# Reading a nanobody interface on a DUF6455 protein

The target is a DUF6455 domain-containing protein from Methyloceanibacter: MPNSRLLWPTREELRQRYELMDRMMETRGVDVLAALRVDGGLAFIEARAKCRYCQHEGVCRHWLASEGQRGPADFCPNAAFFKSLIES

The starting binder is a nanobody, numbered sequentially rather than by an antibody scheme: EVQLVESGGGLVQPGGSLRLSCTASGMIFSANAMGWYRQAPGNQRELAATILTSGFTYYADSVKGRFTISRDKNTVYLQMNSLKPEDTAVYYCHLEDLTFYPDNPQYWGQGTQVTVSS

Structure prediction before any mutation:
Amino acid sequence: MPNSRLLWPTREELRQRYELMDRMMETRGVDVLAALRVDGGLAFIEARAKCRYCQHEGVCRHWLASEGQRGPADFCPNAAFFKSLIES
Amino acid sequence: EVQLVESGGGLVQPGGSLRLSCTASGMIFSANAMGWYRQAPGNQRELAATILTSGFTYYADSVKGRFTISRDKNTVYLQMNSLKPEDTAVYYCHLEDLTFYPDNPQYWGQGTQVTVSS
């Protein structure tokens, strides 16, 4: 079956997208505990949803493969959220 | 359970405009995504636009710049401008409850026909 799929990520596709988000946070040095506390946890839920709907998965994977050397990840819909939570 | 009621479809000439609306009722949690999928004859259903309770929006490339999604609480609107024959489809309102990671409950409307033809 074709191309413009569908639909919803399968459970596995969704898991892979959330793993990409986790890798982005790790590579960028995001303080995960601080992220989980923002807005009573709702900000983290929204960040997950942005990644679920993100159309930049391929760019994201390439950026992670370079270990972040391609710059600040401006393609990412969560870029500002992560930047605000990077430990110095 | 959640019920979705959409309206606003119809027949319009190329270049015309339509506005879809969808109201969700029932047990709706504060973090959700609402939007529209569309399905043309012979094709699979595809996401056209979605908006989160926070206001974050997503648009498919094929509609970006022509469609505008907005919401007021549990009612979502899709303003469709500069309509083309390829926008002809059944448009299904969709709601995803974002609070139940990773298996988010999803709900669908009955669909409303949009036909763009001269």

The site spans helical target residues from Leu6 to Tyr18 and from Leu42 to Tyr53, plus the loop residues Trp8, Cys54, Gln55 and Pro77. All structures and binding outcomes here are computed, not measured. Each variant is built on and compared with the best design so far, called the reference.

## 1. F56D and E96F

Binder Phe56 in CDR2 rests against target Lys50 and Pro77. Glu96 in CDR3 touches target Trp8, forms a salt bridge with Arg52 and hydrogen-bonds to Tyr53. Can a ring and an acid trade places?

Predicted affinity decreases, and the variant cannot be placed reliably. Losing either the ring's surface or the acid's bonds could be responsible.

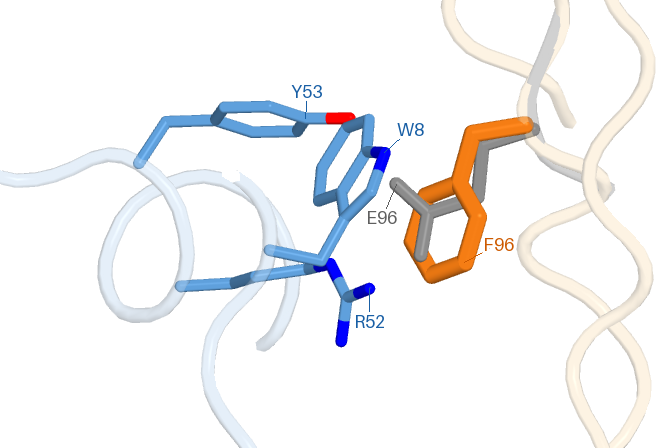
E96F is laid onto the earlier pose near target Trp8, Arg52 and Tyr53, with the old side chain gray, the new orange and the target blue. The close-ups each come from a single predicted structure, whose polar contacts are dashed; some don't hold up in repeat predictions, and the text doesn't count them.

## 2. D103Y

Asp103 in CDR3 forms a salt bridge with target Arg11. What happens with an uncharged ring there?

The swap is predicted to be harmless but no improvement, so the reference stays. Tyr103 lies against Arg11, while binder His94 and Gln106 lose contact with target Trp8. The salt bridge appears dispensable.

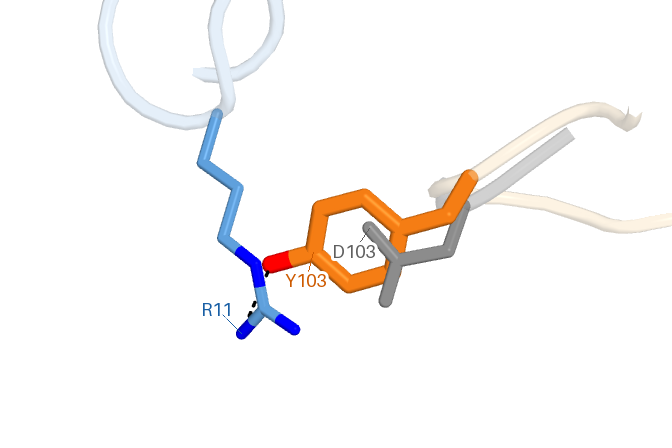
D103Y is shown with target Arg11.

## 3. F56W and Y58D

In CDR2, Phe56 meets target Lys50 and Pro77, and Tyr58 leans on Gln55. What if the first ring grows and the second becomes an acid?

Predicted affinity increases, and this variant becomes the reference. Trp56 keeps the old contacts and reaches target Tyr53, while Asp58 still touches Gln55 and hydrogen-bonds to its backbone. The broader ring or the new bond could supply the gain.

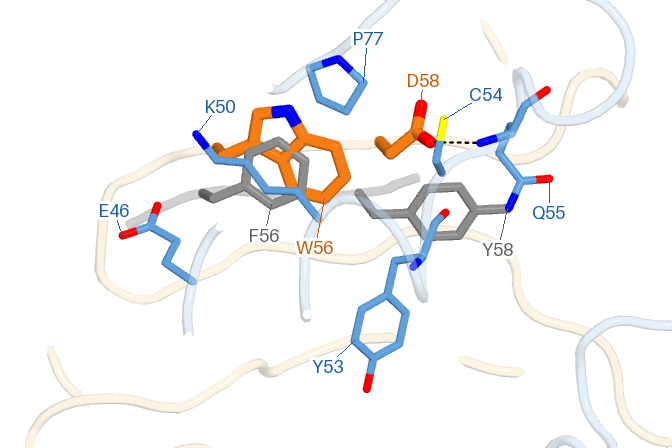
F56W and Y58D are shown with target Lys50, Tyr53, Gln55 and Pro77.

## 4. L52V and E96K

Leu52 in CDR2 contacts target Glu46, Ala49 and Lys50, and Glu96 bonds to Arg52 and Tyr53. How do a shorter side chain and a reversed charge fare?

The pair is predicted to be very harmful, and no dependable pose emerges. Lysine would face the like charge of Arg52, though valine's shorter reach may also matter.

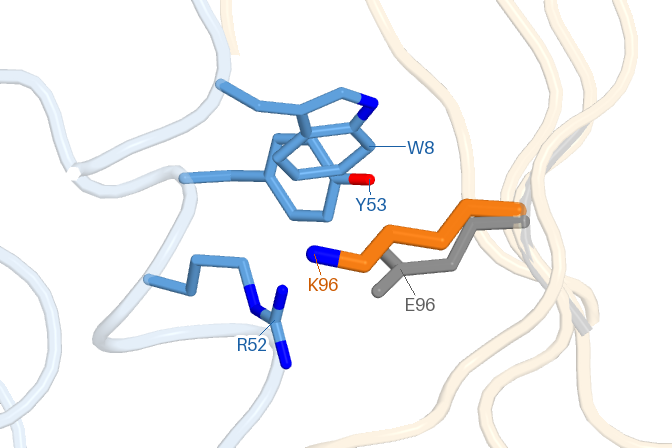
E96K is laid onto the earlier pose near target Trp8, Arg52 and Tyr53.

## 5. A33F and S54Y

Ala33 in CDR1 sits against target Tyr53, and Ser54 in CDR2 hydrogen-bonds to Glu46. What do rings do in place of these small residues?

Predicted affinity decreases sharply, leaving the binder's position uncertain. Crowding at either spot is plausible, as is the loss of the serine's bond.

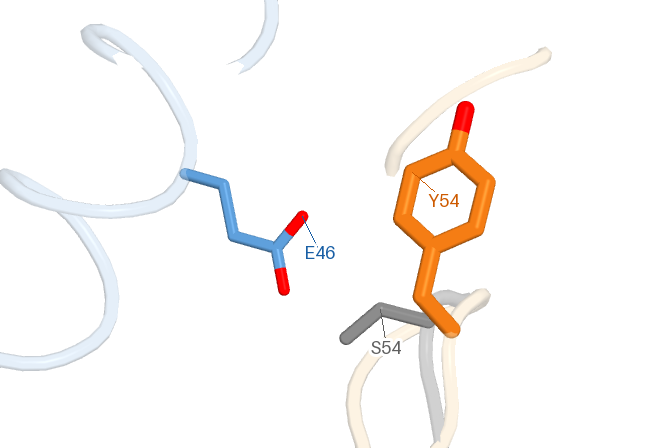
S54Y is laid onto the earlier pose near target Glu46.

## 6. P102I

Pro102 in CDR3 makes no consistent contact with the target. Does isoleucine change anything?

This swap is predicted to be helpful and joins the reference. Ile102 settles against target Arg11, although binder Gln106 slips off Trp8. Arginine has a hydrocarbon stem, which the branched side chain probably covers, and removing proline may also let the loop adjust.

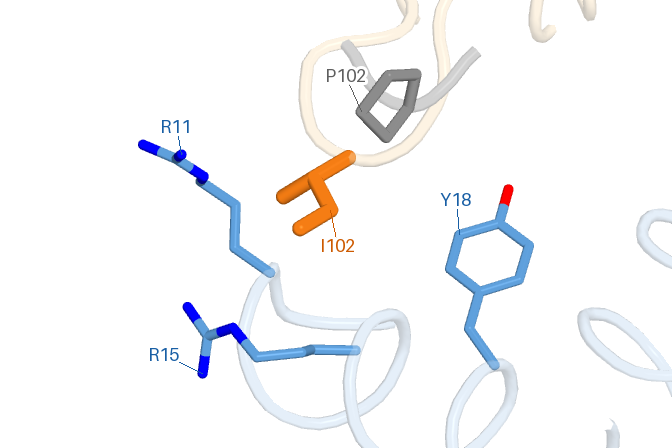
P102I is shown with target Arg11, Arg15 and Tyr18, the old binder laid onto the new pose.

## 7. W56E, E96A and Q106F

Trp56 covers target Lys50, Tyr53 and Pro77, Glu96 bonds to Arg52 and Tyr53, and Gln106 in CDR3 grazes Pro9. What follows from an acid, an alanine and a ring, respectively?

A large decrease in predicted affinity follows, without a trustworthy pose. The ring at 56 and the acid at 96 vanish together, so no single swap can be blamed.

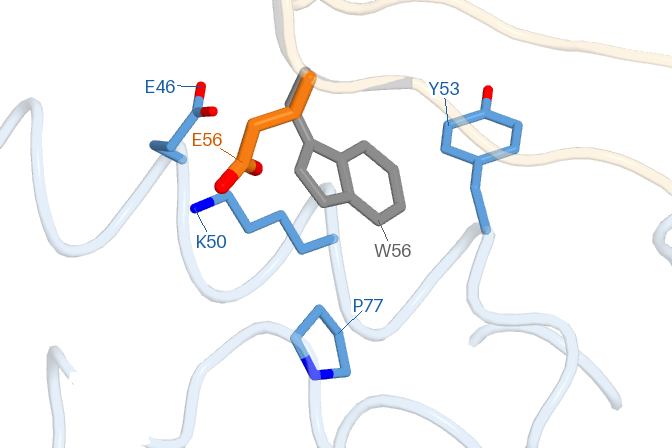
W56E is laid onto the earlier pose near target Lys50, Tyr53 and Pro77.

## 8. W56D

Trp56 touches target Tyr53, Pro77 and the positively charged Lys50. What does aspartate do here on its own?

It is predicted to be very harmful, and the model finds no convincing placement. This isolates position 56, where a possible charge pair apparently cannot replace a broad aromatic face. The same loss could contribute in variants 1 and 7.

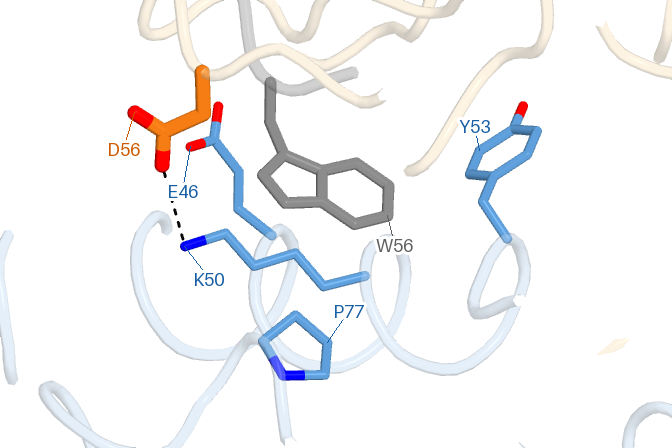
W56D is shown with target Lys50, Tyr53 and Pro77.

## 9. L52K and L98E

Leu52 and the CDR3 residue Leu98 both touch target Ala49. How does the interface respond to charges at both?

Predicted affinity decreases steeply, and the pose is unresolved. Alanine's methyl group offers a charge no partner, so burying either new side chain there is probably costly.

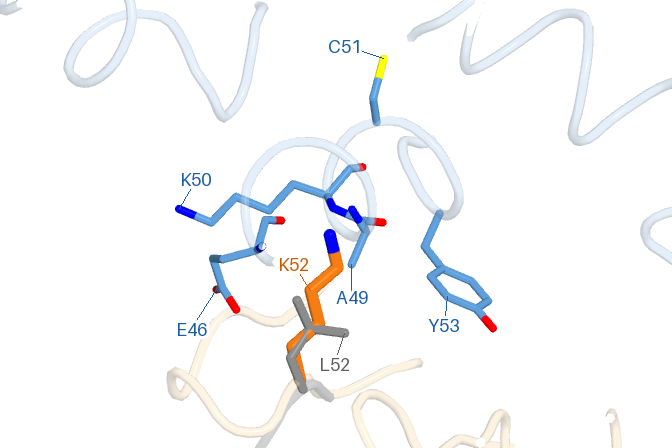
L52K is laid onto the earlier pose near target Glu46, Ala49 and Lys50.

## 10. A33V, L52P and E96D

Ala33 meets target Tyr53, Leu52 meets Ala49, and Glu96 bonds to Arg52 and Tyr53. What if their shapes change while their charges stay the same?

Together the swaps are predicted to be very harmful, with no reliable pose. Valine may crowd Tyr53, proline may distort CDR2, or aspartate may fall short of its partners.

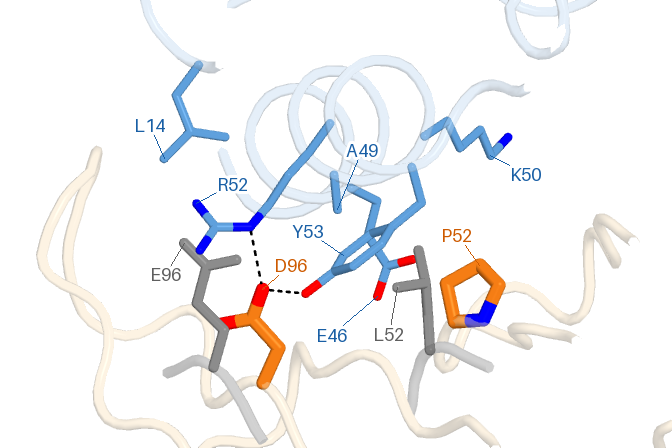
E96D and L52P are shown with target Ala49, Arg52 and Tyr53.

## 11. S54D and D58V

Ser54 hydrogen-bonds to target Glu46, and Asp58 to the backbone of Gln55. What comes of an acid at the first and a nonpolar branch at the second?

Predicted affinity increases, giving a new reference with a shifted pose. Asp54 forms a salt bridge with target Lys50, despite lying near the like-charged Glu46. Val58 touches Gln55 without the hydrogen bond. Binder Phe29, Arg45 and Leu52 gain contacts with target Leu42, Leu7 and Lys50, respectively, so the benefit may be spread across the interface.

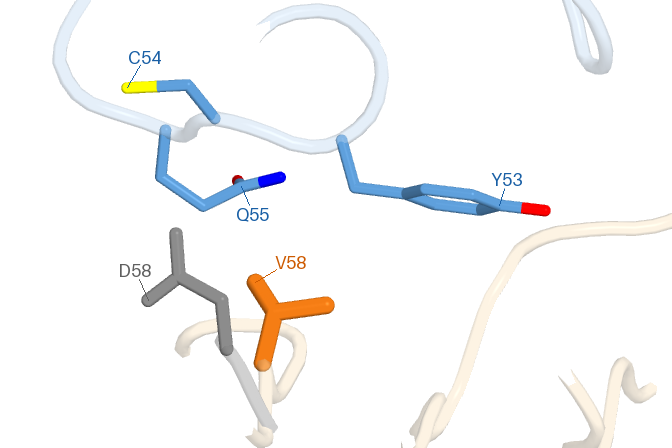
D58V is shown with target Tyr53, Cys54 and Gln55.

## 12. N104P

Asn104 in CDR3 only brushes target Arg52. What does proline do at this position?

The swap is predicted to be harmful. Pro104 skims target Leu14 and Arg52, but binder Tyr101 loses its backbone hydrogen bond to Tyr18, Ile102 leaves Leu14, and Phe29 leaves Leu42. Proline's constrained backbone probably moves its neighbors out of position.

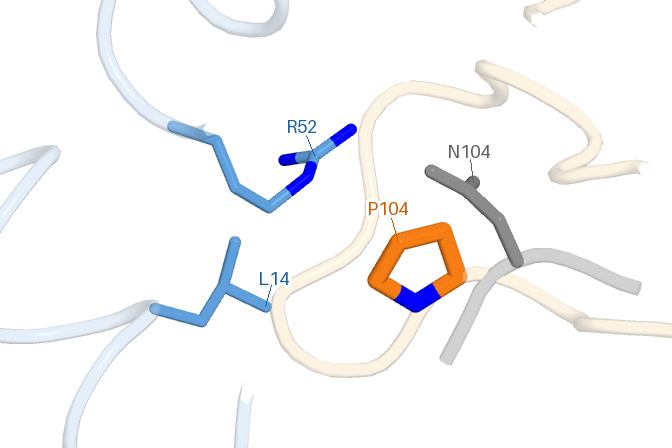
N104P is shown with target Leu14 and Arg52.

## 13. D97L and L98R

In CDR3, Asp97 has no lasting target contact, while Leu98 lies against target Ile45 and Ala49. How do leucine and arginine compare?

Predicted affinity decreases. Leu97 also stays clear of the target. Arg98 touches Ala49 and hydrogen-bonds to Tyr18, but approaches the positive Arg52. Binder Phe100 and Leu52 gain contacts, while Phe29, Thr53 and Asp54 lose some. Repulsion may contribute, though Asp97 could also have supported the loop.

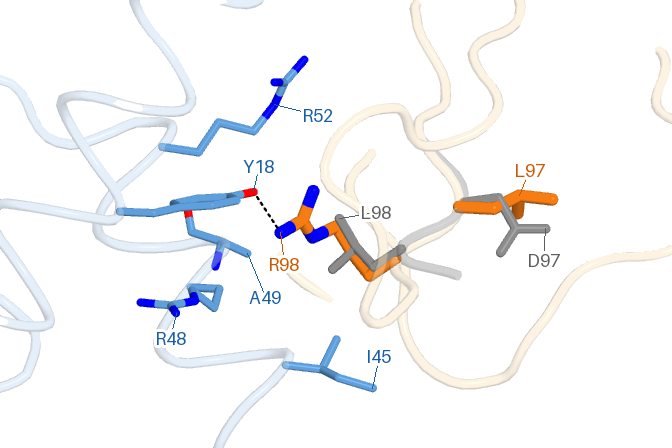
L98R and D97L are shown with target Tyr18, Ile45, Ala49 and Arg52.

## 14. D103N

Asp103 still pairs with target Arg11. What if it keeps its shape but loses its charge?

Predicted affinity is essentially unchanged, and the reference stands. Asn103 makes only glancing contact with Arg11, and binder Glu96 loses touch with target Trp8. As with tyrosine, giving up this salt bridge seems to cost little.

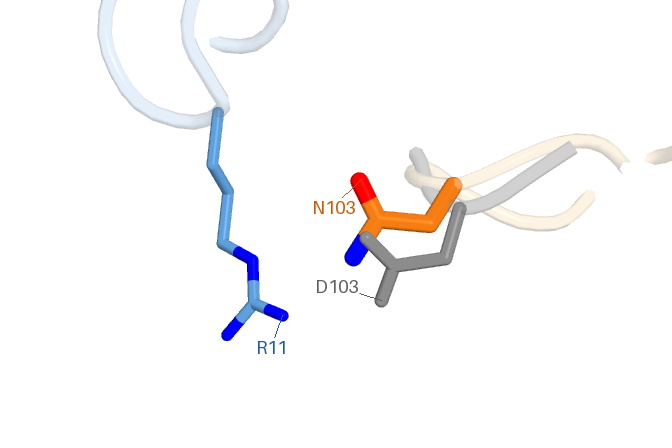
D103N is shown with target Arg11.

## 15. Y59K, L98F and F100M

Tyr59 in CDR2 grazes target Gln55, Leu98 contacts Ile45 and Ala49, and Phe100 in CDR3 has no stable partner. What do lysine, phenylalanine and methionine bring?

The trio is predicted to be helpful and carries forward. Lys59 hydrogen-bonds to target Gln55 through its own backbone, Phe98 lies against Ala49 and Tyr53, and Met100 brushes Arg48. Binder Ile102 gains target Arg15, while Thr53 and Asp54 lose contacts with Glu46, and Glu96 fits less closely against Arg52. Ring contact with Tyr53 is a plausible benefit, but no swap is isolated.

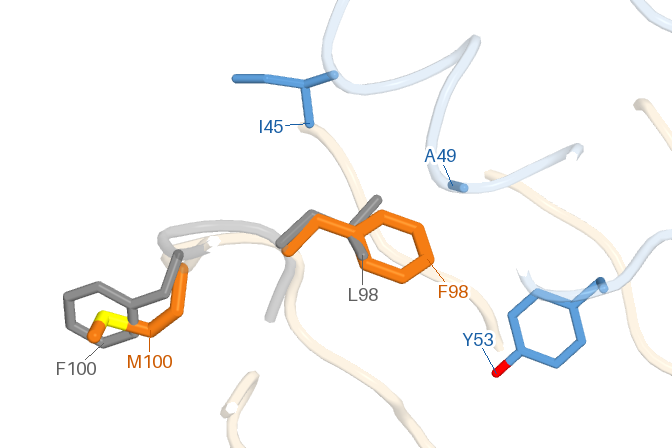
L98F and F100M are shown with target Ile45, Ala49 and Tyr53.

## 16. K59Y and F98R

The backbone of Lys59 bonds to target Gln55, and Phe98 meets Ala49 and Tyr53. What happens when tyrosine returns and arginine replaces the ring?

Predicted affinity decreases greatly, and the pose shifts. Tyr59 loses the hydrogen bond. Arg98 moves to target Leu42 and Ile45 and forms a salt bridge with Glu46. Binder Leu52 gains target Tyr53, but Phe29 leaves Ile45, and Ile102 leaves Arg11 and Leu14. The new charge pair apparently cannot repay these losses.

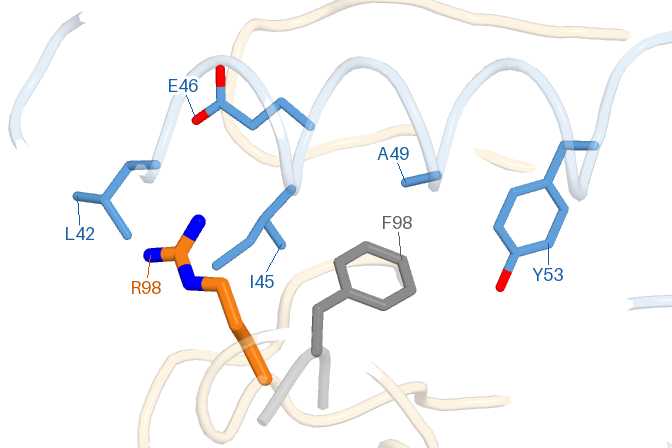
F98R is shown with target Leu42, Ile45, Glu46, Ala49 and Tyr53.

## What the predictions favor

Variant 15 is the best design, carrying S54D, F56W, Y58V, Y59K, L98F, F100M and P102I. Its predicted affinity is far above the starting design's, and its modelled interface is moderately confident.

Its sequence is: EVQLVESGGGLVQPGGSLRLSCTASGMIFSANAMGWYRQAPGNQRELAATILTDGWTVKADSVKGRFTISRDKNTVYLQMNSLKPEDTAVYYCHLEDFTMYIDNPQYWGQGTQVTVSS

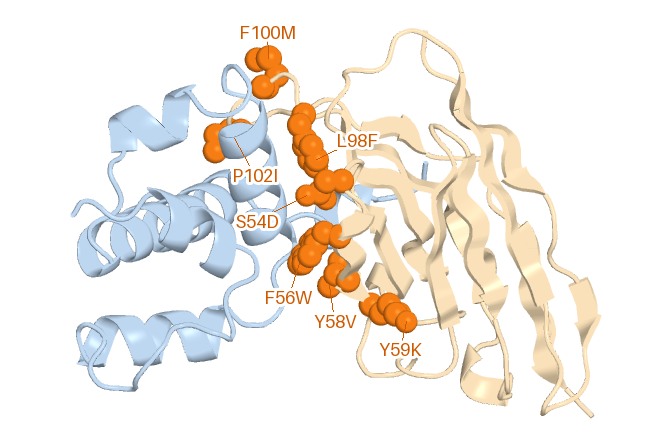
The final complex shows the target in pale blue, the binder in pale orange and the changed side chains as orange spheres.

The predictions favor surrounding target Tyr53, Ala49 and Lys50 with mostly nonpolar side chains: an aromatic at binder position 56, phenylalanine at 98, leucine at 52, valine at 58 and a small residue at 33. Isoleucine at 102 covers the target helix from Arg11 to Tyr18. The evidence is cleanest for 56 and 102, which were changed alone.

Among polar contacts, the favored design keeps Glu96 against target Arg52 and Tyr53, Asp54 against Lys50, and the backbone of 59 against Gln55. Position 103 tolerates uncharged replacements.

The predictions argue against an acid at 56 and proline at 104. Every variant that altered 33, 52 or 96, or put a charge at 98, also fared worse, though always alongside other swaps.